Interviewer: The target is bacterial uL29, a protein of the large ribosomal subunit. Target sequence: MTKVSEFRDLSDDNLRQRELELDDEVFRLRIQKSMGQLDSPRKLRETRRDLARVKTVLREHEGDPGAAAGEAGDAADE
The binder is a nanobody of 123 residues. Starting sequence: QVQLQESGGGLVQAGSSLRLACAATGSIIKILAWGWYRQAPGKQRGMVAIIFDDGVTLYADSVKGRFTISRDNAKNTVYLQMNSLKPEDTATYYCHAKALIRSGGREINANYWGQGTQVTVSS

Computed backbone of the complex, before any changes:
């Protein structure tokens, strides 16, 4: 399982490649699950989560650079 | 505009063989997986056989040893050889493809389904 911050360090080209790889892995795991051959349901959940995170970062890069800037707000007053 | 066309269905007697084919047309970078699914009246669509781009195959238990999935990459076609057919194999058979395509200037994975071909196995 990969934290979203690690995806934010990747270029858009690497993120898109990762998206395609994760989508294929989710598909293969879903097929294994439907056949009763999936040993680790946790792996499917984690892979789905990673795919969702890559998609989120890609949307941030395409249309909302302000999402990253929001972390510099009032949260720094600890 | 990728399209899948199934063929090869029909009415046969138990113990007979049929070969289904499914051809893809349209702009496809790569087929990531081919699948055959089937649906009998009153039942949900279930997977029959899958072949992945690395050549790995998976089969439903009910068809292992009787059905064989194969493909011809030059023709963008998948096949299902169905031997020793039984009445419980009666269903509409659907072709599925998971494909890498170019859309909107980028590469994406997409899923395509055929319209189905009827297989009826009489005793």
Where on the target does it sit, and what does it offer there?

Designer: It sits mostly on helical surface, from Gln17 to Met35, with Gln37 in a loop beside it. That surface mixes acidic residues (Glu21, Asp23, Asp24), one basic residue (Arg28) and greasy ones (Leu20, Phe27, Ile31, Met35). In the starting model, the binder's Asp53 and Asp54 pair with target Arg28, its Lys98 pairs with target Asp23, and its Phe52, Ile50, Met47 and Leu58 cover the greasy stretch. Everything here about structure and binding is computed from structural models; none of it is measured.

Interviewer: Trial 1 is N111H, in CDR3. Is the variant preferred over the parent sequence, here the starting design?

Designer: Yes, it is predicted to bind better, so His111 joins the parent sequence. Asn111 has no lasting contact with the target, whereas His111 lies against target Phe27. The likely reason is that an aromatic ring suits another aromatic ring better than a small polar group does. Lys98 of the binder also gains a hydrogen bond to the backbone of target Asp23.

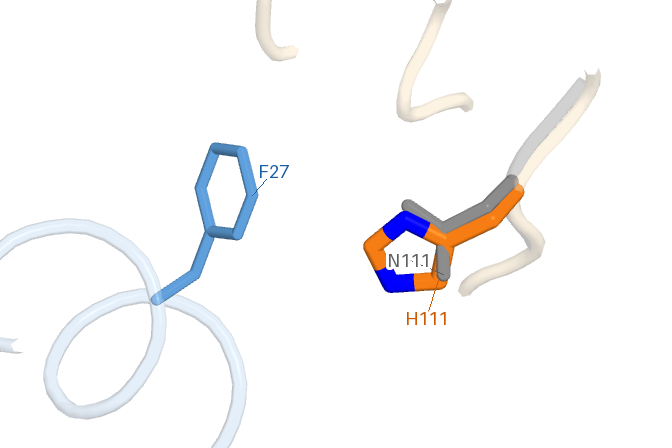
N111H beside target Phe27, with the old side chain in gray, the new one in orange and the target in blue. Here and below, any dashes link polar atoms that lie close in one sampled model; the discussion ignores those that don't recur across predictions.

Interviewer: Trial 2 is D54S, in CDR2. Is this a worse binder than the parent sequence?

Designer: Yes, much worse by prediction, and the parent stays as it is. Asp54 forms a salt bridge with target Arg28. Serine has no charge to offer that arginine, which probably explains the loss. The variant's own model is too uncertain to show what replaces the contact.

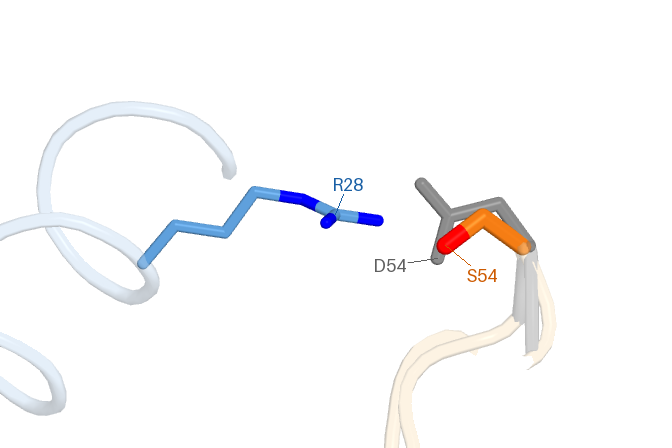
D54S near target Arg28, with the variant laid onto the earlier design's pose.

Interviewer: Trial 3 is D53N+L100Y, one swap in CDR2 and one in CDR3. Bad news for binding?

Designer: Yes, binding is expected to suffer, and neither swap is kept. Asp53 has a salt bridge with target Arg28; Asn53 has only a faint contact with it, plausibly because the charge is gone. Tyr100 still rests on target Leu20, as Leu100 does. Met47 of the binder loses target Ile31 as well. With two swaps together, the blame can't be assigned to either.

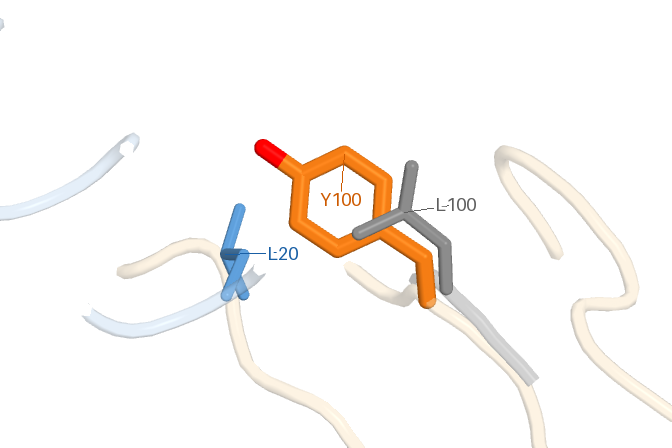
L100Y beside target Leu20.

Interviewer: Trial 4 is L32F+K98R+E107L: one swap in CDR1, two in CDR3. Does it compromise binding?

Designer: It doesn't; the prediction is stronger binding, and all three swaps enter the parent sequence. Leu32 only grazes target Asp24, while Phe32 covers both Asp24 and Phe27. Arg98 keeps Lys98's bonds to Asp23 and adds a salt bridge with Asp24. Position 107 has slight contact with Leu20 before and after. A larger aromatic side chain and a positive charge near two acids both seem to fit, but the trial can't rank the three swaps. Oddly, the Asp53 salt bridge with Arg28 is missing from this model, and the design still comes out ahead.

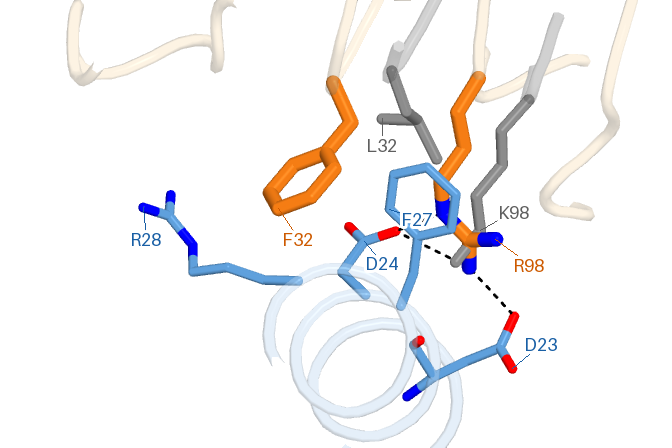
K98R and L32F near target Asp23, Asp24, Phe27 and Arg28.

Interviewer: Trial 5 is F32E+N109K, in CDR1 and CDR3. Tighter or looser?

Designer: Much looser, according to the prediction, so the parent is unchanged. Phe32 lies on target Asp24 and Phe27, and Asn109 hydrogen-bonds to Asp23, Asp24 and the backbone of Leu20. Glu32 would bring a negative charge close to Asp24, a likely source of repulsion. The variant has no reliable model, though, so neither its new contacts nor each swap's share can be read.

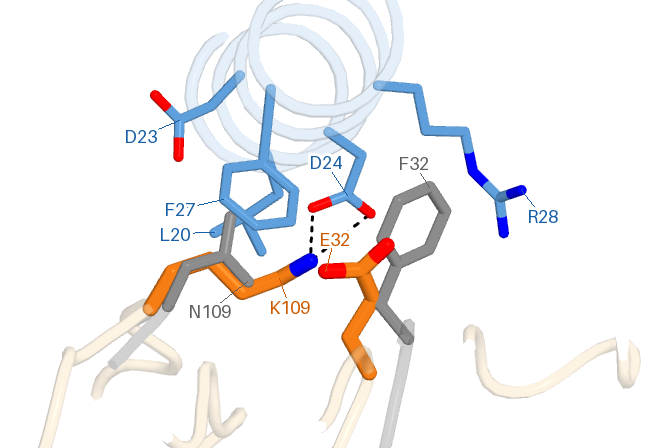
N109K and F32E near target Leu20, Asp23, Asp24, Phe27 and Arg28.

Interviewer: Trial 6 is I50Y+L100R, in CDR2 and CDR3. Would it be preferred over the parent sequence?

Designer: Yes, it is modelled as the better binder, and both swaps carry forward. Ile50 has weak contact with target Ile31 and Met35; Tyr50 settles on Phe27 and Ile31. Arg100 keeps Leu100's contact with Leu20, and adds a hydrogen bond to that residue's backbone and a salt bridge with Asp24. The gained charge pairing is a plausible reason, though the two swaps aren't separated. The salt bridge between the binder's Asp53 and target Arg28 also returns, and Phe32 now touches Arg28.

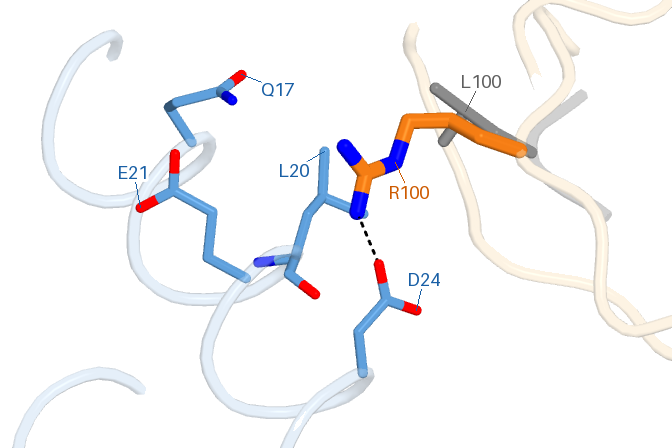
L100R near target Gln17, Leu20, Glu21 and Asp24.

Interviewer: Trial 7 is K30P+F32L+N109S, two swaps in CDR1 and one in CDR3. Is it a worse binder than the parent?

Designer: Yes, it is predicted to bind worse, and the parent holds. Lys30 has a salt bridge with target Asp24, and Pro30 has no lasting contact. Leu32 loses Phe27 and Arg28 and just brushes Asp24. Ser109 keeps a hydrogen bond to Asp24 but gives up those to Asp23 and the Leu20 backbone. Lost charge and lost aromatic surface could both contribute; the trial doesn't say how much each matters.

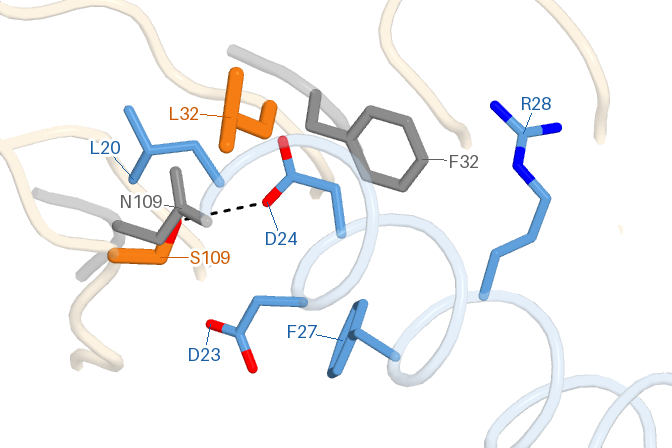
N109S and F32L near target Leu20, Asp23, Asp24, Phe27 and Arg28.

Interviewer: Trial 8 is Y50M+N109L, in CDR2 and CDR3. Bad news?

Designer: Yes, binding is forecast to suffer badly, and the parent remains. Met50 still reaches target Phe27 and Ile31, as Tyr50 does. Leu109 touches Leu20 and Asp23, but Asn109's hydrogen bonds are gone, since a leucine side chain can't form them. That loss may weigh heavily, yet the pair isn't split. Met47 of the binder also loses Ile31 and Ser34.

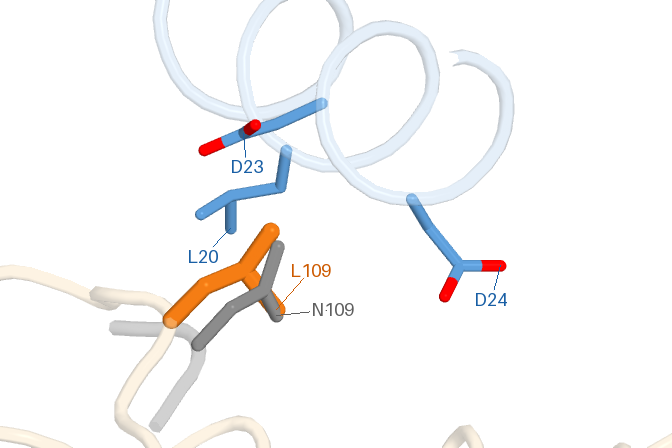
N109L near target Leu20, Asp23 and Asp24.

Interviewer: Trial 9 is F32L alone, in CDR1. Does it compromise binding?

Designer: Yes, binding is compromised in the prediction, and Phe32 stays. Leu32 keeps target Asp24 but loses Phe27 and Arg28. Here there is only one swap, so the cost belongs to position 32; the smaller, non-aromatic side chain probably covers too little. Neighbors shift too: the binder's Phe52 lets go of Phe27, and Arg98 loses its hydrogen bond to the Asp23 backbone.

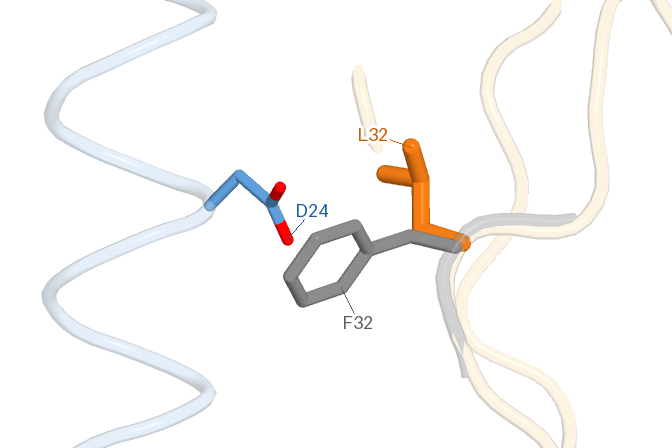
F32L near target Asp24, with the old binder laid onto the new pose.

Interviewer: Trial 10 is Y59F+L107F, in CDR2 and CDR3. Tighter or looser?

Designer: Neither, really; predicted binding is about the same, and the parent isn't changed. Residue 59 hydrogen-bonds to target Gln37 through its own backbone, so changing the side chain leaves that bond in place. Leu107 rests on Leu20, while Phe107 has only light contact there. That small loss doesn't register in the prediction.

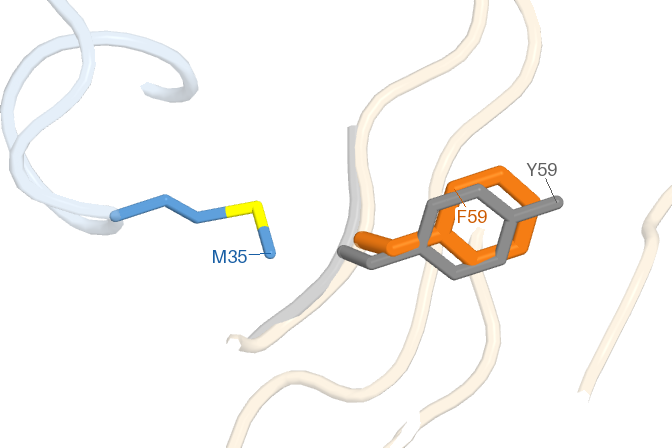
Y59F near target Met35.

Interviewer: Trial 11 is Y50F+L58S+L107F, two swaps in CDR2 and one in CDR3. Is it preferred over the parent?

Designer: No; neither is expected to bind better, and the parent stays. Phe50 covers target Phe27 and Ile31 just as Tyr50 does. Leu58 touches Ile31, Gln32 and Met35, whereas Ser58 trades all that for a hydrogen bond to Gln37. Phe107 again has only light contact with Leu20. A polar contact may be making up for the lost greasy one at position 58, but that's a guess from a combined trial.

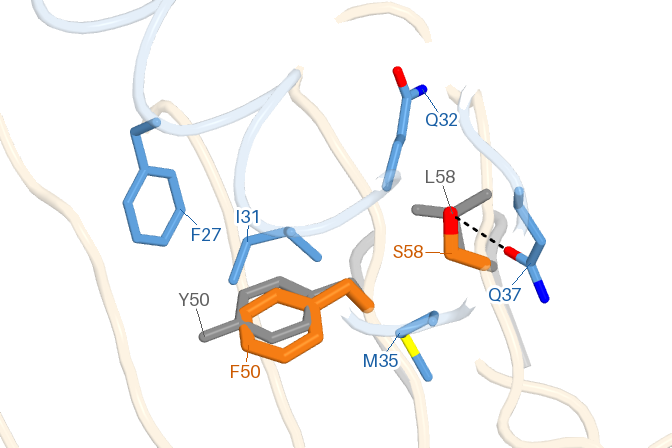
L58S and Y50F near target Phe27, Ile31, Gln32, Met35 and Gln37.

Interviewer: Trial 12 is R100I, in CDR3. A worse binder than the parent?

Designer: Yes, it is computed to bind worse, so Arg100 is retained. Arg100 has a salt bridge with target Asp24 and both touches Leu20 and hydrogen-bonds to its backbone. Ile100 is left with a faint contact with Asp24. An uncharged, greasy side chain can't replace the charge pairing, which likely accounts for the drop. Asn109 of the binder also loses its bond to the Leu20 backbone.

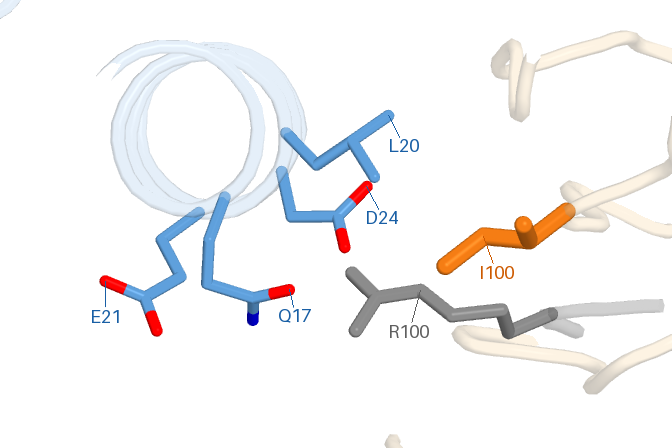
R100I near target Gln17, Leu20, Glu21 and Asp24.

Interviewer: Trial 13 is F32I+Y50H+L107F, one swap in each CDR. Bad news for binding?

Designer: Yes, the model expects weaker binding, and the parent is kept. Ile32 holds target Asp24 but not Phe27 or Arg28, much like leucine there. His50 keeps Ile31 and loses Phe27, and Phe107 has light contact with Leu20. Ala33 of the binder picks up Phe27, but Arg100 and Asn109 lose hydrogen bonds. The lost aromatic ring at position 32 is a reasonable suspect, not a proven one.

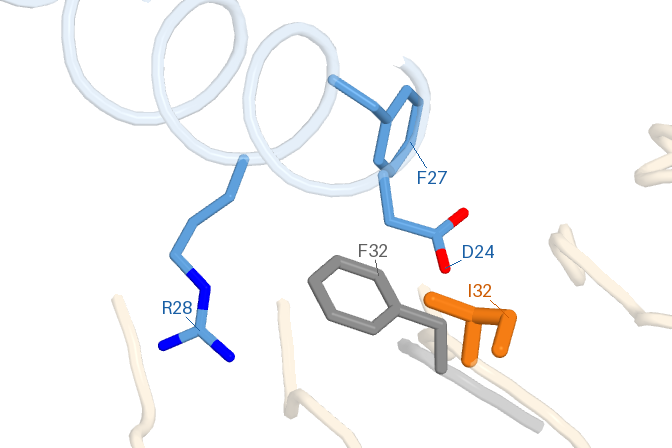
F32I near target Asp24, Phe27 and Arg28.

Interviewer: Trial 14 is Y50F alone, in CDR2. Does it compromise binding?

Designer: No, binding is predicted to stay intact, at about the parent's level, so there's no cause to replace the parent. Phe50 rests on target Ile31 and Met35, where Tyr50 touches Phe27 and Ile31. Both are large aromatic side chains, so the hydroxyl group that separates them seems to matter little.

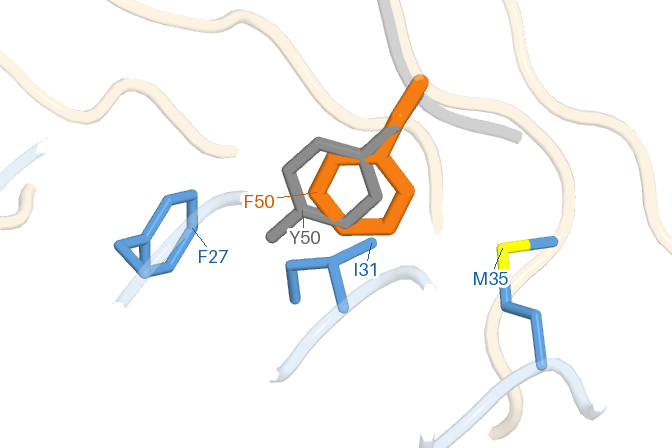
Y50F near target Phe27, Ile31 and Met35.

Interviewer: Trial 15 is F32L+R98Y+N109L, one swap in CDR1 and two in CDR3. Tighter or looser?

Designer: Far looser, on the prediction, and the parent stands. Tyr98 keeps target Phe27 and the hydrogen bond to the Asp23 backbone, but loses both salt bridges, to Asp23 and Asp24. Leu32 gives up Phe27 and Arg28, and Leu109 gives up its hydrogen bonds. The binder's Arg100 loses its listed contacts too. Removing a positive charge from an acidic patch should hurt, but three swaps share this result.

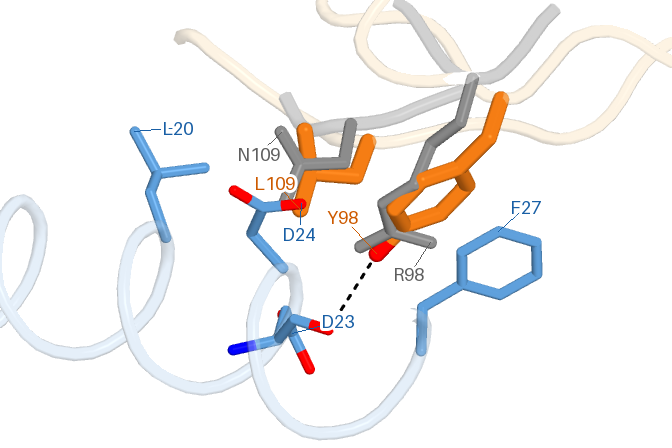
R98Y and N109L near target Leu20, Asp23, Asp24 and Phe27.

Interviewer: Trial 16 is F52N+D54P+R98P, two swaps in CDR2 and one in CDR3. Would it be preferred over the parent?

Designer: No, the parent is predicted to bind far better and keeps its place. Phe52 covers target Phe27, Arg28 and Ile31; Asp54 pairs with Arg28; Arg98 pairs with Asp23 and Asp24. The swaps remove a greasy ring and two charges, which plausibly adds up to a large loss. With no trustworthy model of the variant, nobody can say which matters most.

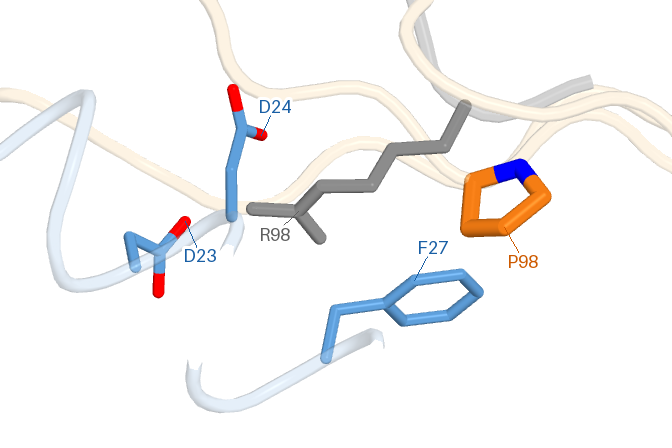
R98P near target Asp23, Asp24 and Phe27, with the variant laid onto the earlier design's pose.

Interviewer: Trial 17 is F52Y+D53S, both in CDR2. Is it a worse binder than the parent?

Designer: Yes, worse by prediction, and neither swap is taken up. Tyr52 keeps target Phe27 and Arg28 but loses Ile31. Ser53 has no lasting contact, where Asp53 has its salt bridge with Arg28. The missing charge is a likely contributor, though the two swaps come as a pair.

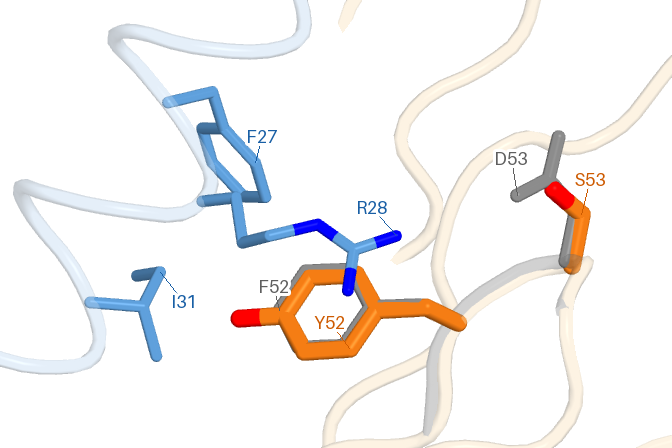
F52Y and D53S near target Phe27, Arg28 and Ile31, with the old binder laid onto the new pose.

Interviewer: So which sequence is the overall best?

Designer: The one from trial 6, which carries L32F, I50Y, K98R, L100R, E107L and N111H. It is predicted to bind far better than the starting design. Final sequence: QVQLQESGGGLVQAGSSLRLACAATGSIIKIFAWGWYRQAPGKQRGMVAYIFDDGVTLYADSVKGRFTISRDNAKNTVYLQMNSLKPEDTATYYCHARARIRSGGRLINAHYWGQGTQVTVSS

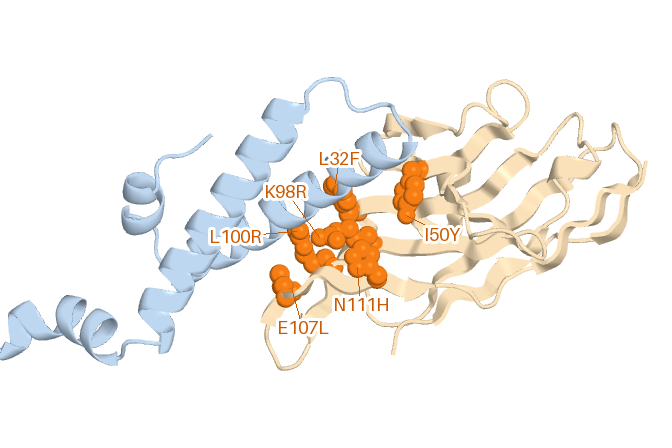
The whole final complex, target in pale blue and binder in pale orange, with the side chains that differ from the start as orange spheres.

Interviewer: What does this target want from a binder?

Designer: The predictions favor matching its charges and covering its greasy ridge. Near target Asp23 and Asp24, they favor arginine at 98 and 100. Losing Arg100 alone is costly; the evidence at 98 comes only from combined swaps, as it does for Lys30. Opposite Arg28, they favor aspartate at 54, where serine alone is very costly. Asp53 looks useful too, but it was only changed alongside other residues, and one improved model lacks its salt bridge.

Around Phe27 and Ile31, large aromatic side chains do well. Phe32 is the clearest case, since leucine alone weakens predicted binding. Position 50 takes tyrosine or phenylalanine equally, and His111 helps beside Phe27. Phe52 appears worth keeping, on combined evidence.

Asn109 is best left alone: serine, leucine and lysine all appear in losing combinations, though never by themselves. Positions 58, 59 and 107 look more tolerant. The things to avoid are stripping charge from 54 or 100, shrinking the ring at 32, and placing a negative charge near Asp24.